# Mutations in an antibody Fv modelled against a cyanobacterial UPF0175 family protein

The target was a UPF0175 family protein from Cyanobacteriota.

Target sequence: MSVIISDEILQAAQISESELKREIAILLFQQKKLDLRKARELAGLPLIEFQRELAHRGIAIYEDVTSFQTEVENLKAWGDL

Starting Fv, numbered sequentially along each chain: VH: EVQLQQSGAELVRPGALVKLSCKASGFSITDHSIHWVKQRPEQGLELIGWINPKKGIIIYDPKFQDKASITADTSSNTAYLQLSSLTSEDTAVYYCARGANQYLDYWGQGTTLTVSS VL: DIKMTQSPSSMSASLGESVTITCKASRDIYRDLSWYQQKPWKSPKTLIYYANYLADGVPSRFSGSGSGQDYSLTISSLESDDTATYYCLQTSDLPLTFGSGTKLELK

Here is the predicted structure of the unmutated complex.
Amino acid sequence: MSVIISDEILQAAQISESELKREIAILLFQQKKLDLRKARELAGLPLIEFQRELAHRGIAIYEDVTSFQTEVENLKAWGDL
Amino acid sequence: EVQLQQSGAELVRPGALVKLSCKASGFSITDHSIHWVKQRPEQGLELIGWINPKKGIIIYDPKFQDKASITADTSSNTAYLQLSSLTSEDTAVYYCARGANQYLDYWGQGTTLTVSS
Amino acid sequence: DIKMTQSPSSMSASLGESVTITCKASRDIYRDLSWYQQKPWKSPKTLIYYANYLADGVPSRFSGSGSGQDYSLTISSLESDDTATYYCLQTSDLPLTFGSGTKLELK
Repeated sequence: MSVIISDEILQAAQISESELKREIAILLFQQKKLDLRKARELAGLPLIEFQRELAHRGIAIYEDVTSFQTEVENLKAWGDL
Repeated sequence: EVQLQQSGAELVRPGALVKLSCKASGFSITDHSIHWVKQRPEQGLELIGWINPKKGIIIYDPKFQDKASITADTSSNTAYLQLSSLTSEDTAVYYCARGANQYLDYWGQGTTLTVSS
Repeated sequence: DIKMTQSPSSMSASLGESVTITCKASRDIYRDLSWYQQKPWKSPKTLIYYANYLADGVPSRFSGSGSGQDYSLTISSLESDDTATYYCLQTSDLPLTFGSGTKLELK
């Protein structure tokens, strides 16, 4: 089951599809309805960019860390963190 | 301009040891991981492993853990791949590549290694 | 280990056609997938990262898509210069694994 938002509504709100997906992803992450990996997938952002977006809004991500520690360690091994 | 310049072709005997080099220019290897990729003749790509020189982290694919040794010398901006106990299965082209944001963004020209009795 | 199933293994297409190459992961890789082009006797060249971001200097006729386990590379308006082998790479989990490659030839 999918949710469809018309072009008319997007145009009226002056928001792109990608911007809307990003806002929804951040909301669902804040509400703990999506974990970090699913939230960044919905947002269409790599982990680093998604973390920057969360930091810009003052949203912490390290309090529930067990399932994403592997992702963070991989980024550290690449030199991205 | 980012470049990875690899050492020249090697012809070696079975059982020998070889050390391949990958010299970076246009960036410091302390700012990026350096990855090594194997390609046997007319075969696909296999990741061997990589090094993060800044943090001293070295990761190997388990298939290469007893075959390969990856090091880096930050003063010469060069990464190295050492292969030991060479056999004909090690005959391949070896690439180095720069890691960025969980992908490989620049590739060296490759070094051909031939292991021949 | 995450297995990457790449298809087709080879294909032929005509100039100006559009082709699609697929990679399927054995589990979710969360868009941590990149695409590489390797022309005969050359080193690989990066095309796409994070499933659909175009690397610098890559023509817009290359595009990537996908999420979860299923990913594609589409090449529109094929040119003779597109004769190459194409590889995907997953970087979601260790060990990092390449697809087996797709050899594309122009008729």

All structures and binding outcomes below were computed rather than measured.

## 1. VL D32W

VL D32W was predicted to bind worse than the starting design, which remained the incumbent. The mutation replaced a small acid in the first VL loop with a bulky aromatic residue. Neither design could be placed reliably on the target, so contacts offered no explanation.

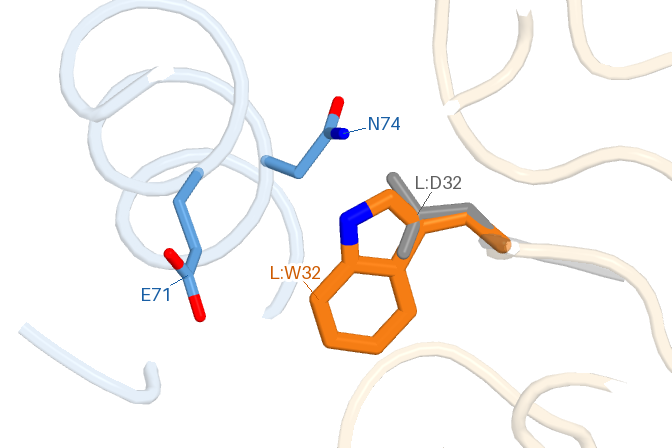
VL D32W near target Glu71 and Asn74, with the old binder overlaid on the new pose, the old side chain gray, the new one orange and target residues blue. Dashes in these pictures mark polar contacts in a single prediction; the text goes by what most predictions agree on, which may be fewer bonds.

## 2. VL Y53R

VL Y53R was superior by the score and became the incumbent. The Fv now adopted a credible pose, in which Arg53, in the second VL loop, formed a salt bridge with target Glu49, hydrogen-bonded to the Gly44 backbone and lay against Pro46. A long, positive side chain probably helped by reaching both the acid and the neighboring loop.

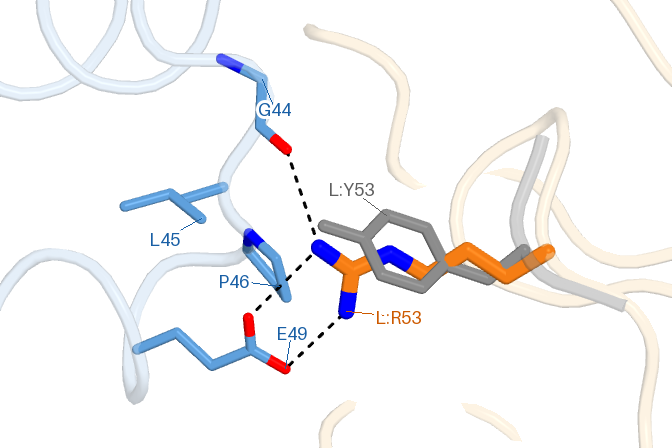
VL Y53R with target Gly44, Leu45, Pro46 and Glu49.

## 3. VL Y50E

With VL Y50E, predicted binding was far worse. Tyr50, also in the second VL loop, had rested on target Gly44, Leu45 and Pro46 and hydrogen-bonded to the Leu45 backbone. The mutant had no reliable pose, plausibly because a carboxylate is a poor substitute for a ring on this largely nonpolar surface.

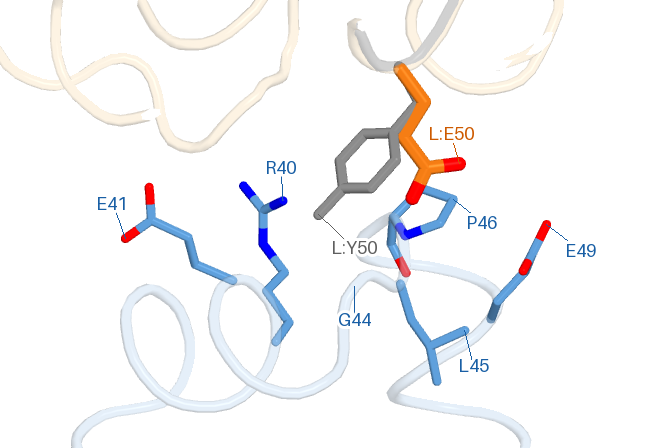
VL Y50E overlaid on the earlier pose, with target Arg40, Glu41, Gly44, Leu45, Pro46 and Glu49.

## 4. VL S92R

VL S92R was far inferior by the score. In the third VL loop, Ser92 had hydrogen-bonded to target Arg37 through its side chain, and to Arg37 and Asn74 through its backbone. Arginine left the pose uncertain, perhaps because it brought a bulky positive group close to Arg37.

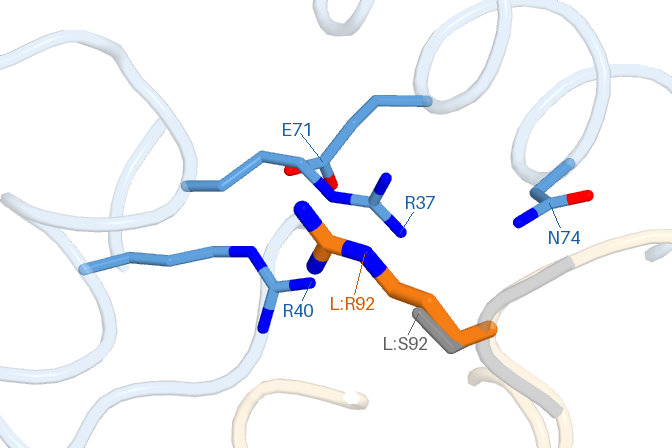
VL S92R overlaid on the earlier pose, with target Arg37, Arg40, Glu71 and Asn74.

## 5. VH Y103H

VH Y103H left the score about level and was not kept. Both rings at this position in the third VH loop only grazed target Trp78. Hydrogen bonds from VH Lys55 to target Leu81 and from VL Ser92 to target Arg37 disappeared without evident cost.

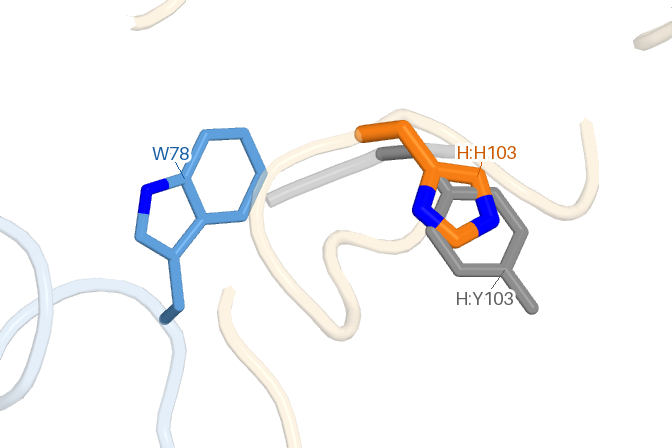
VH Y103H beside target Trp78.

## 6. VL Y50D

The VL Y50D design was predicted to bind far worse. Like glutamate, aspartate yielded no dependable pose in place of the tyrosine that had covered target Gly44 through Pro46. Because both replacements were acidic, the cost of losing the ring could not be separated from that of adding charge.

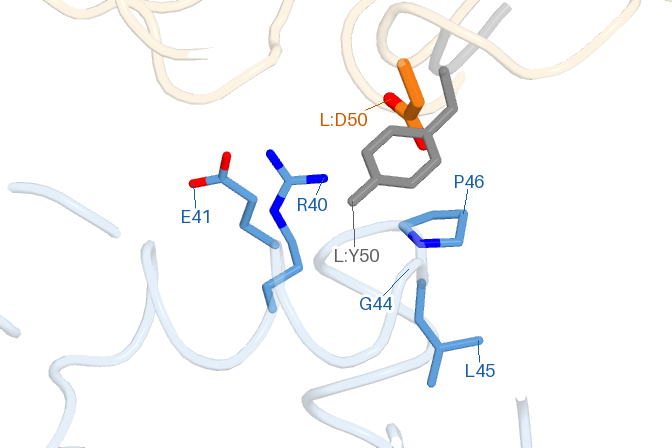
VL Y50D with target Arg40, Glu41, Gly44, Leu45 and Pro46.

## 7. VL D28N

VL D28N scored much like the incumbent, which was retained. Asp28, in the first VL loop, had formed a salt bridge with target Lys38, whereas neutral Asn28 only brushed Glu41. VL Tyr30, Gly68 and Ser92 also lost contacts. The salt bridge therefore appeared dispensable.

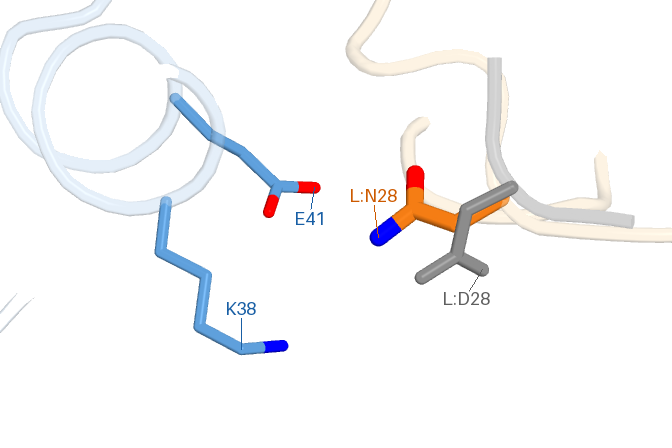
VL D28N with target Lys38 and Glu41.

## 8. VL S92Q

Predicted binding was essentially unchanged by VL S92Q, and serine stayed. Glutamine traded the serine's hydrogen bonds for faint contact with target Arg37, Arg40 and Asn74, and VL Asp93 lost its salt bridge to Arg37. Tolerance of this longer neutral residue suggested that charge had contributed to the arginine result.

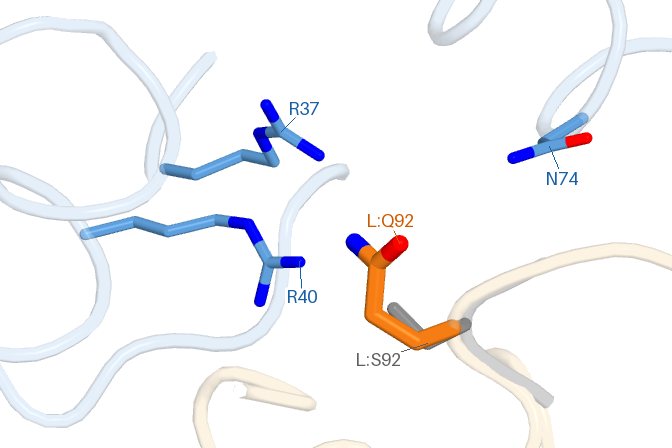
VL S92Q with target Arg37, Arg40 and Asn74.

## 9. VH K55R

VH K55R was predicted to bind better and became the incumbent. Arg55, in the second VH loop, kept the lysine's hydrogen bond to the backbone of target Leu81 and added packing against Lys76. VL framework residue Ser67 also gained contact with target Glu41. The extra packing may have outweighed repulsion between Arg55 and Lys76.

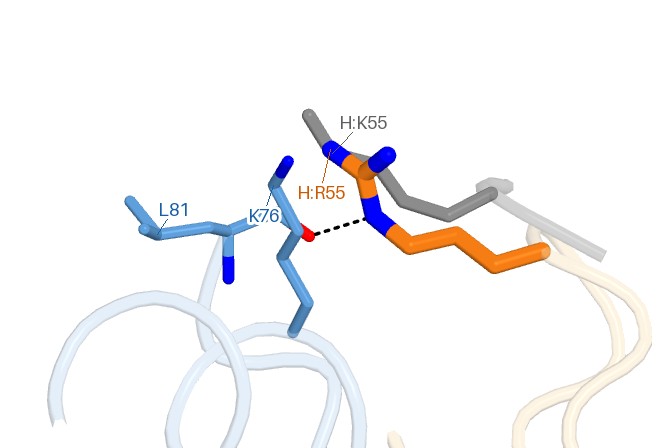
VH K55R with target Lys76 and Leu81.

## 10. VH Y103S + VL L96D

The combination VH Y103S + VL L96D was superior by the score, and both mutations were carried forward. VH Ser103 was as marginal to target Trp78 as the tyrosine had been. In the third VL loop, Leu96 had packed against Trp78, but Asp96 scarcely reached it. These contacts did not explain the gain, and neither mutation was tested alone.

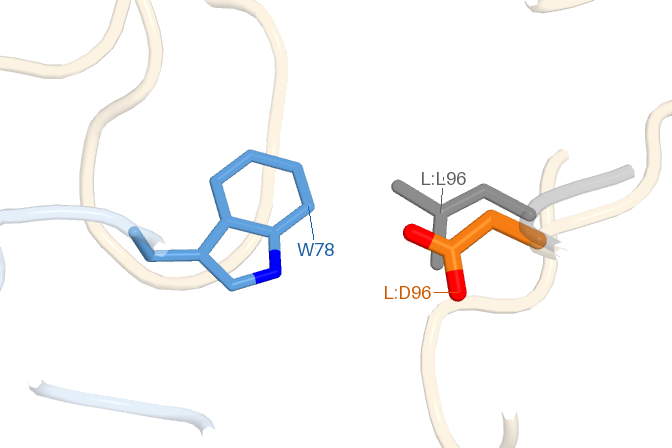
VL L96D, one of the paired mutations, beside target Trp78.

## 11. VH A100S

VH A100S made no appreciable difference to the score and was set aside. Alanine and serine at this site in the third VH loop both made only slight contact with target Trp78 and Asp80. The added hydroxyl found no hydrogen-bond partner on the target.

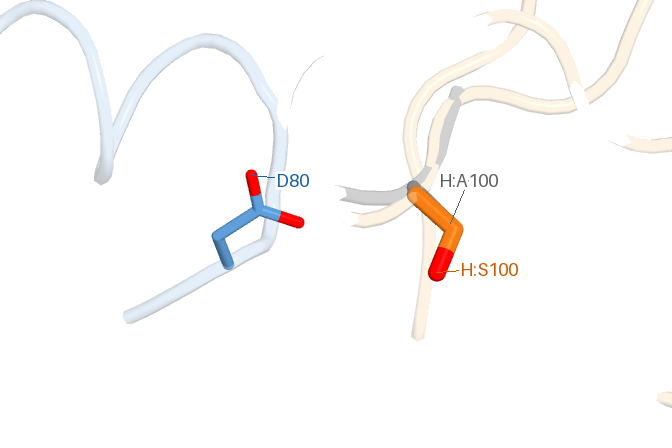
VH A100S beside target Asp80.

## 12. VL D32N

VL D32N made predicted binding far worse. In the incumbent, Asp32 formed a salt bridge with target Arg40, despite lying near the like-charged Glu71. Asparagine preserved the shape but removed the charge, and the pose was no longer well defined, implicating that salt bridge as an anchor.

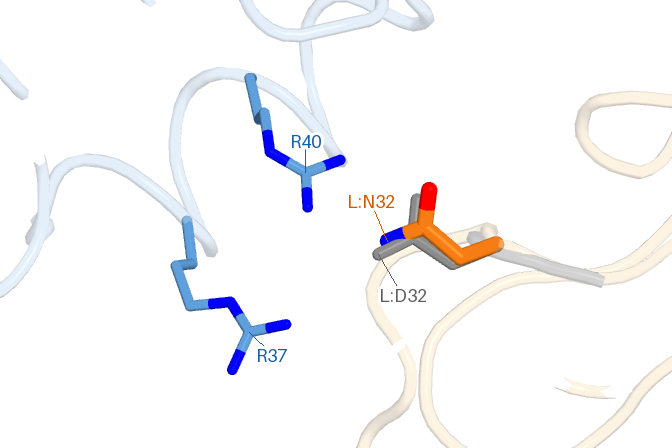
VL D32N overlaid on the earlier pose, with target Arg37 and Arg40.

## 13. VL D93S

By the score, VL D93S was comparable to the incumbent and did not replace it. Asp93, in the third VL loop, had paired with target Arg37, while Ser93 made no consistent target contact. The backbone hydrogen bond from VL Ser92 to Arg37 was also lost. This salt bridge seemed to matter much less than that of VL Asp32.

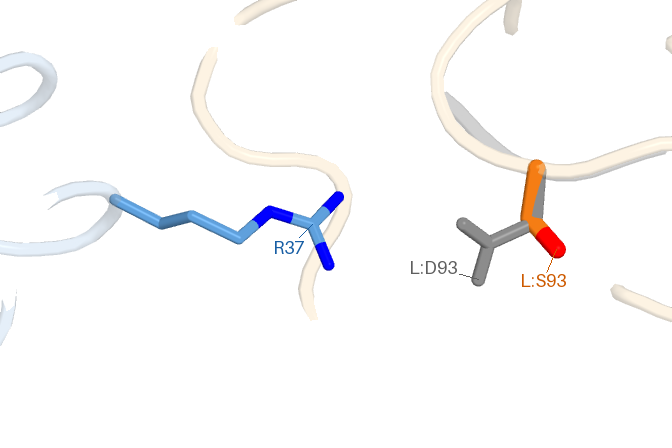
VL D93S beside target Arg37.

## 14. VL R31L

VL R31L was predicted to bind about as well as the incumbent and was not adopted. In the first VL loop, leucine kept the arginine's packing against target Glu41 and also reached Gly44. Meanwhile, VL Tyr50 lost its Gly44 contact and its hydrogen bonds to target Arg40 and Leu45. Gains and losses may have offset each other.

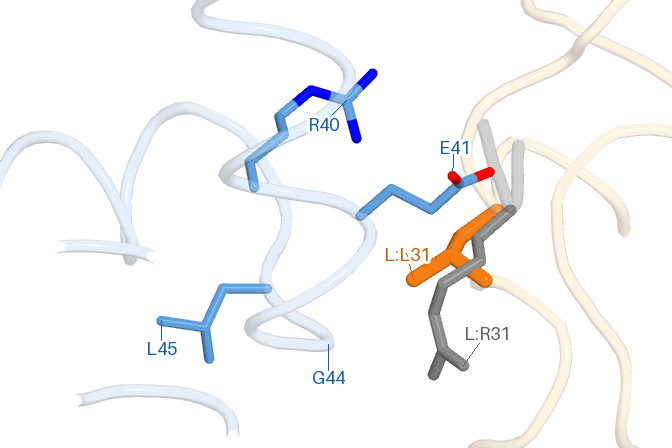
VL R31L with target Arg40, Glu41, Gly44 and Leu45.

## 15. VL D32S

The score placed VL D32S far below the incumbent. Serine could not reproduce the aspartate's salt bridge to target Arg40, and no convincing pose emerged. Large, similarly sized and small neutral replacements had all proved inferior, pointing to a need for negative charge here.

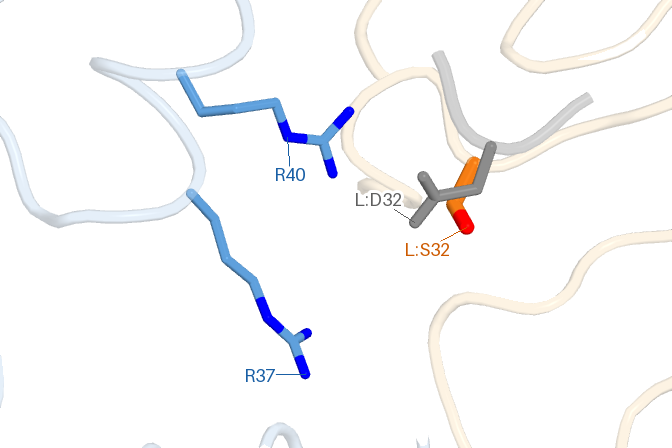
VL D32S overlaid on the earlier pose, with target Arg37 and Arg40.

## 16. VL S92D

VL S92D was inferior by the score. Asp92 replaced the serine's hydrogen bonds to target Arg37 with a salt bridge, but sat close to target Glu71, and VL Asp93 lost its own bridge to Arg37. Since that loss had been tolerated before, repulsion from Glu71 was the likelier cause. With target charges of both signs nearby, this position appeared to suit neutral residues.

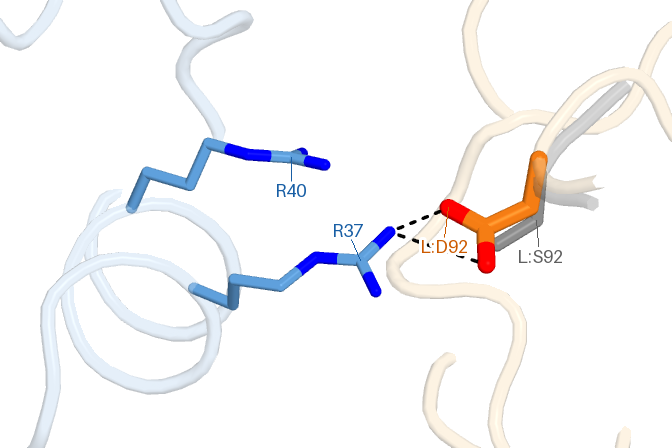
VL S92D with target Arg37 and Arg40.

## Final design and target preferences

The best design carried VL Y53R + VH K55R + VH Y103S + VL L96D. It was predicted to bind far better than the start, with moderate confidence in the modelled interface.

Final Fv: VH: EVQLQQSGAELVRPGALVKLSCKASGFSITDHSIHWVKQRPEQGLELIGWINPKRGIIIYDPKFQDKASITADTSSNTAYLQLSSLTSEDTAVYYCARGANQSLDYWGQGTTLTVSS VL: DIKMTQSPSSMSASLGESVTITCKASRDIYRDLSWYQQKPWKSPKTLIYYANRLADGVPSRFSGSGSGQDYSLTISSLESDDTATYYCLQTSDLPDTFGSGTKLELK

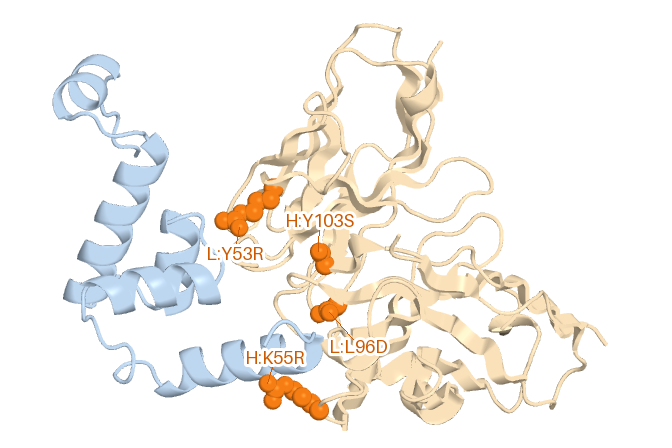
The final complex, with the target pale blue, the binder pale orange and side chains that differ from the start shown as orange spheres.

In the model, VL engaged the target from Arg37 to Glu49, while VH held the segment from Leu75 to Leu81. Target Trp78 was surrounded by VH Ser33, His35, Trp50, Gln102 and Leu104 and by VL Thr91, although these positions went untested.

The predictions favored aspartate at VL 32 opposite target Arg40, tyrosine at VL 50 over the Gly44 to Pro46 loop, and arginine at VL 53 reaching target Glu49. They also favored arginine at VH 55 against target Lys76 and Leu81, and VH Ser103 with VL Asp96 as a pair. VL 92 accepted neutral serine or glutamine, and VL 28, 31 and 93 and VH 100 each tolerated the substitution tried. The changes to avoid, by these predictions, were neutralizing VL 32, placing an acid at VL 50 and introducing either charge at VL 92.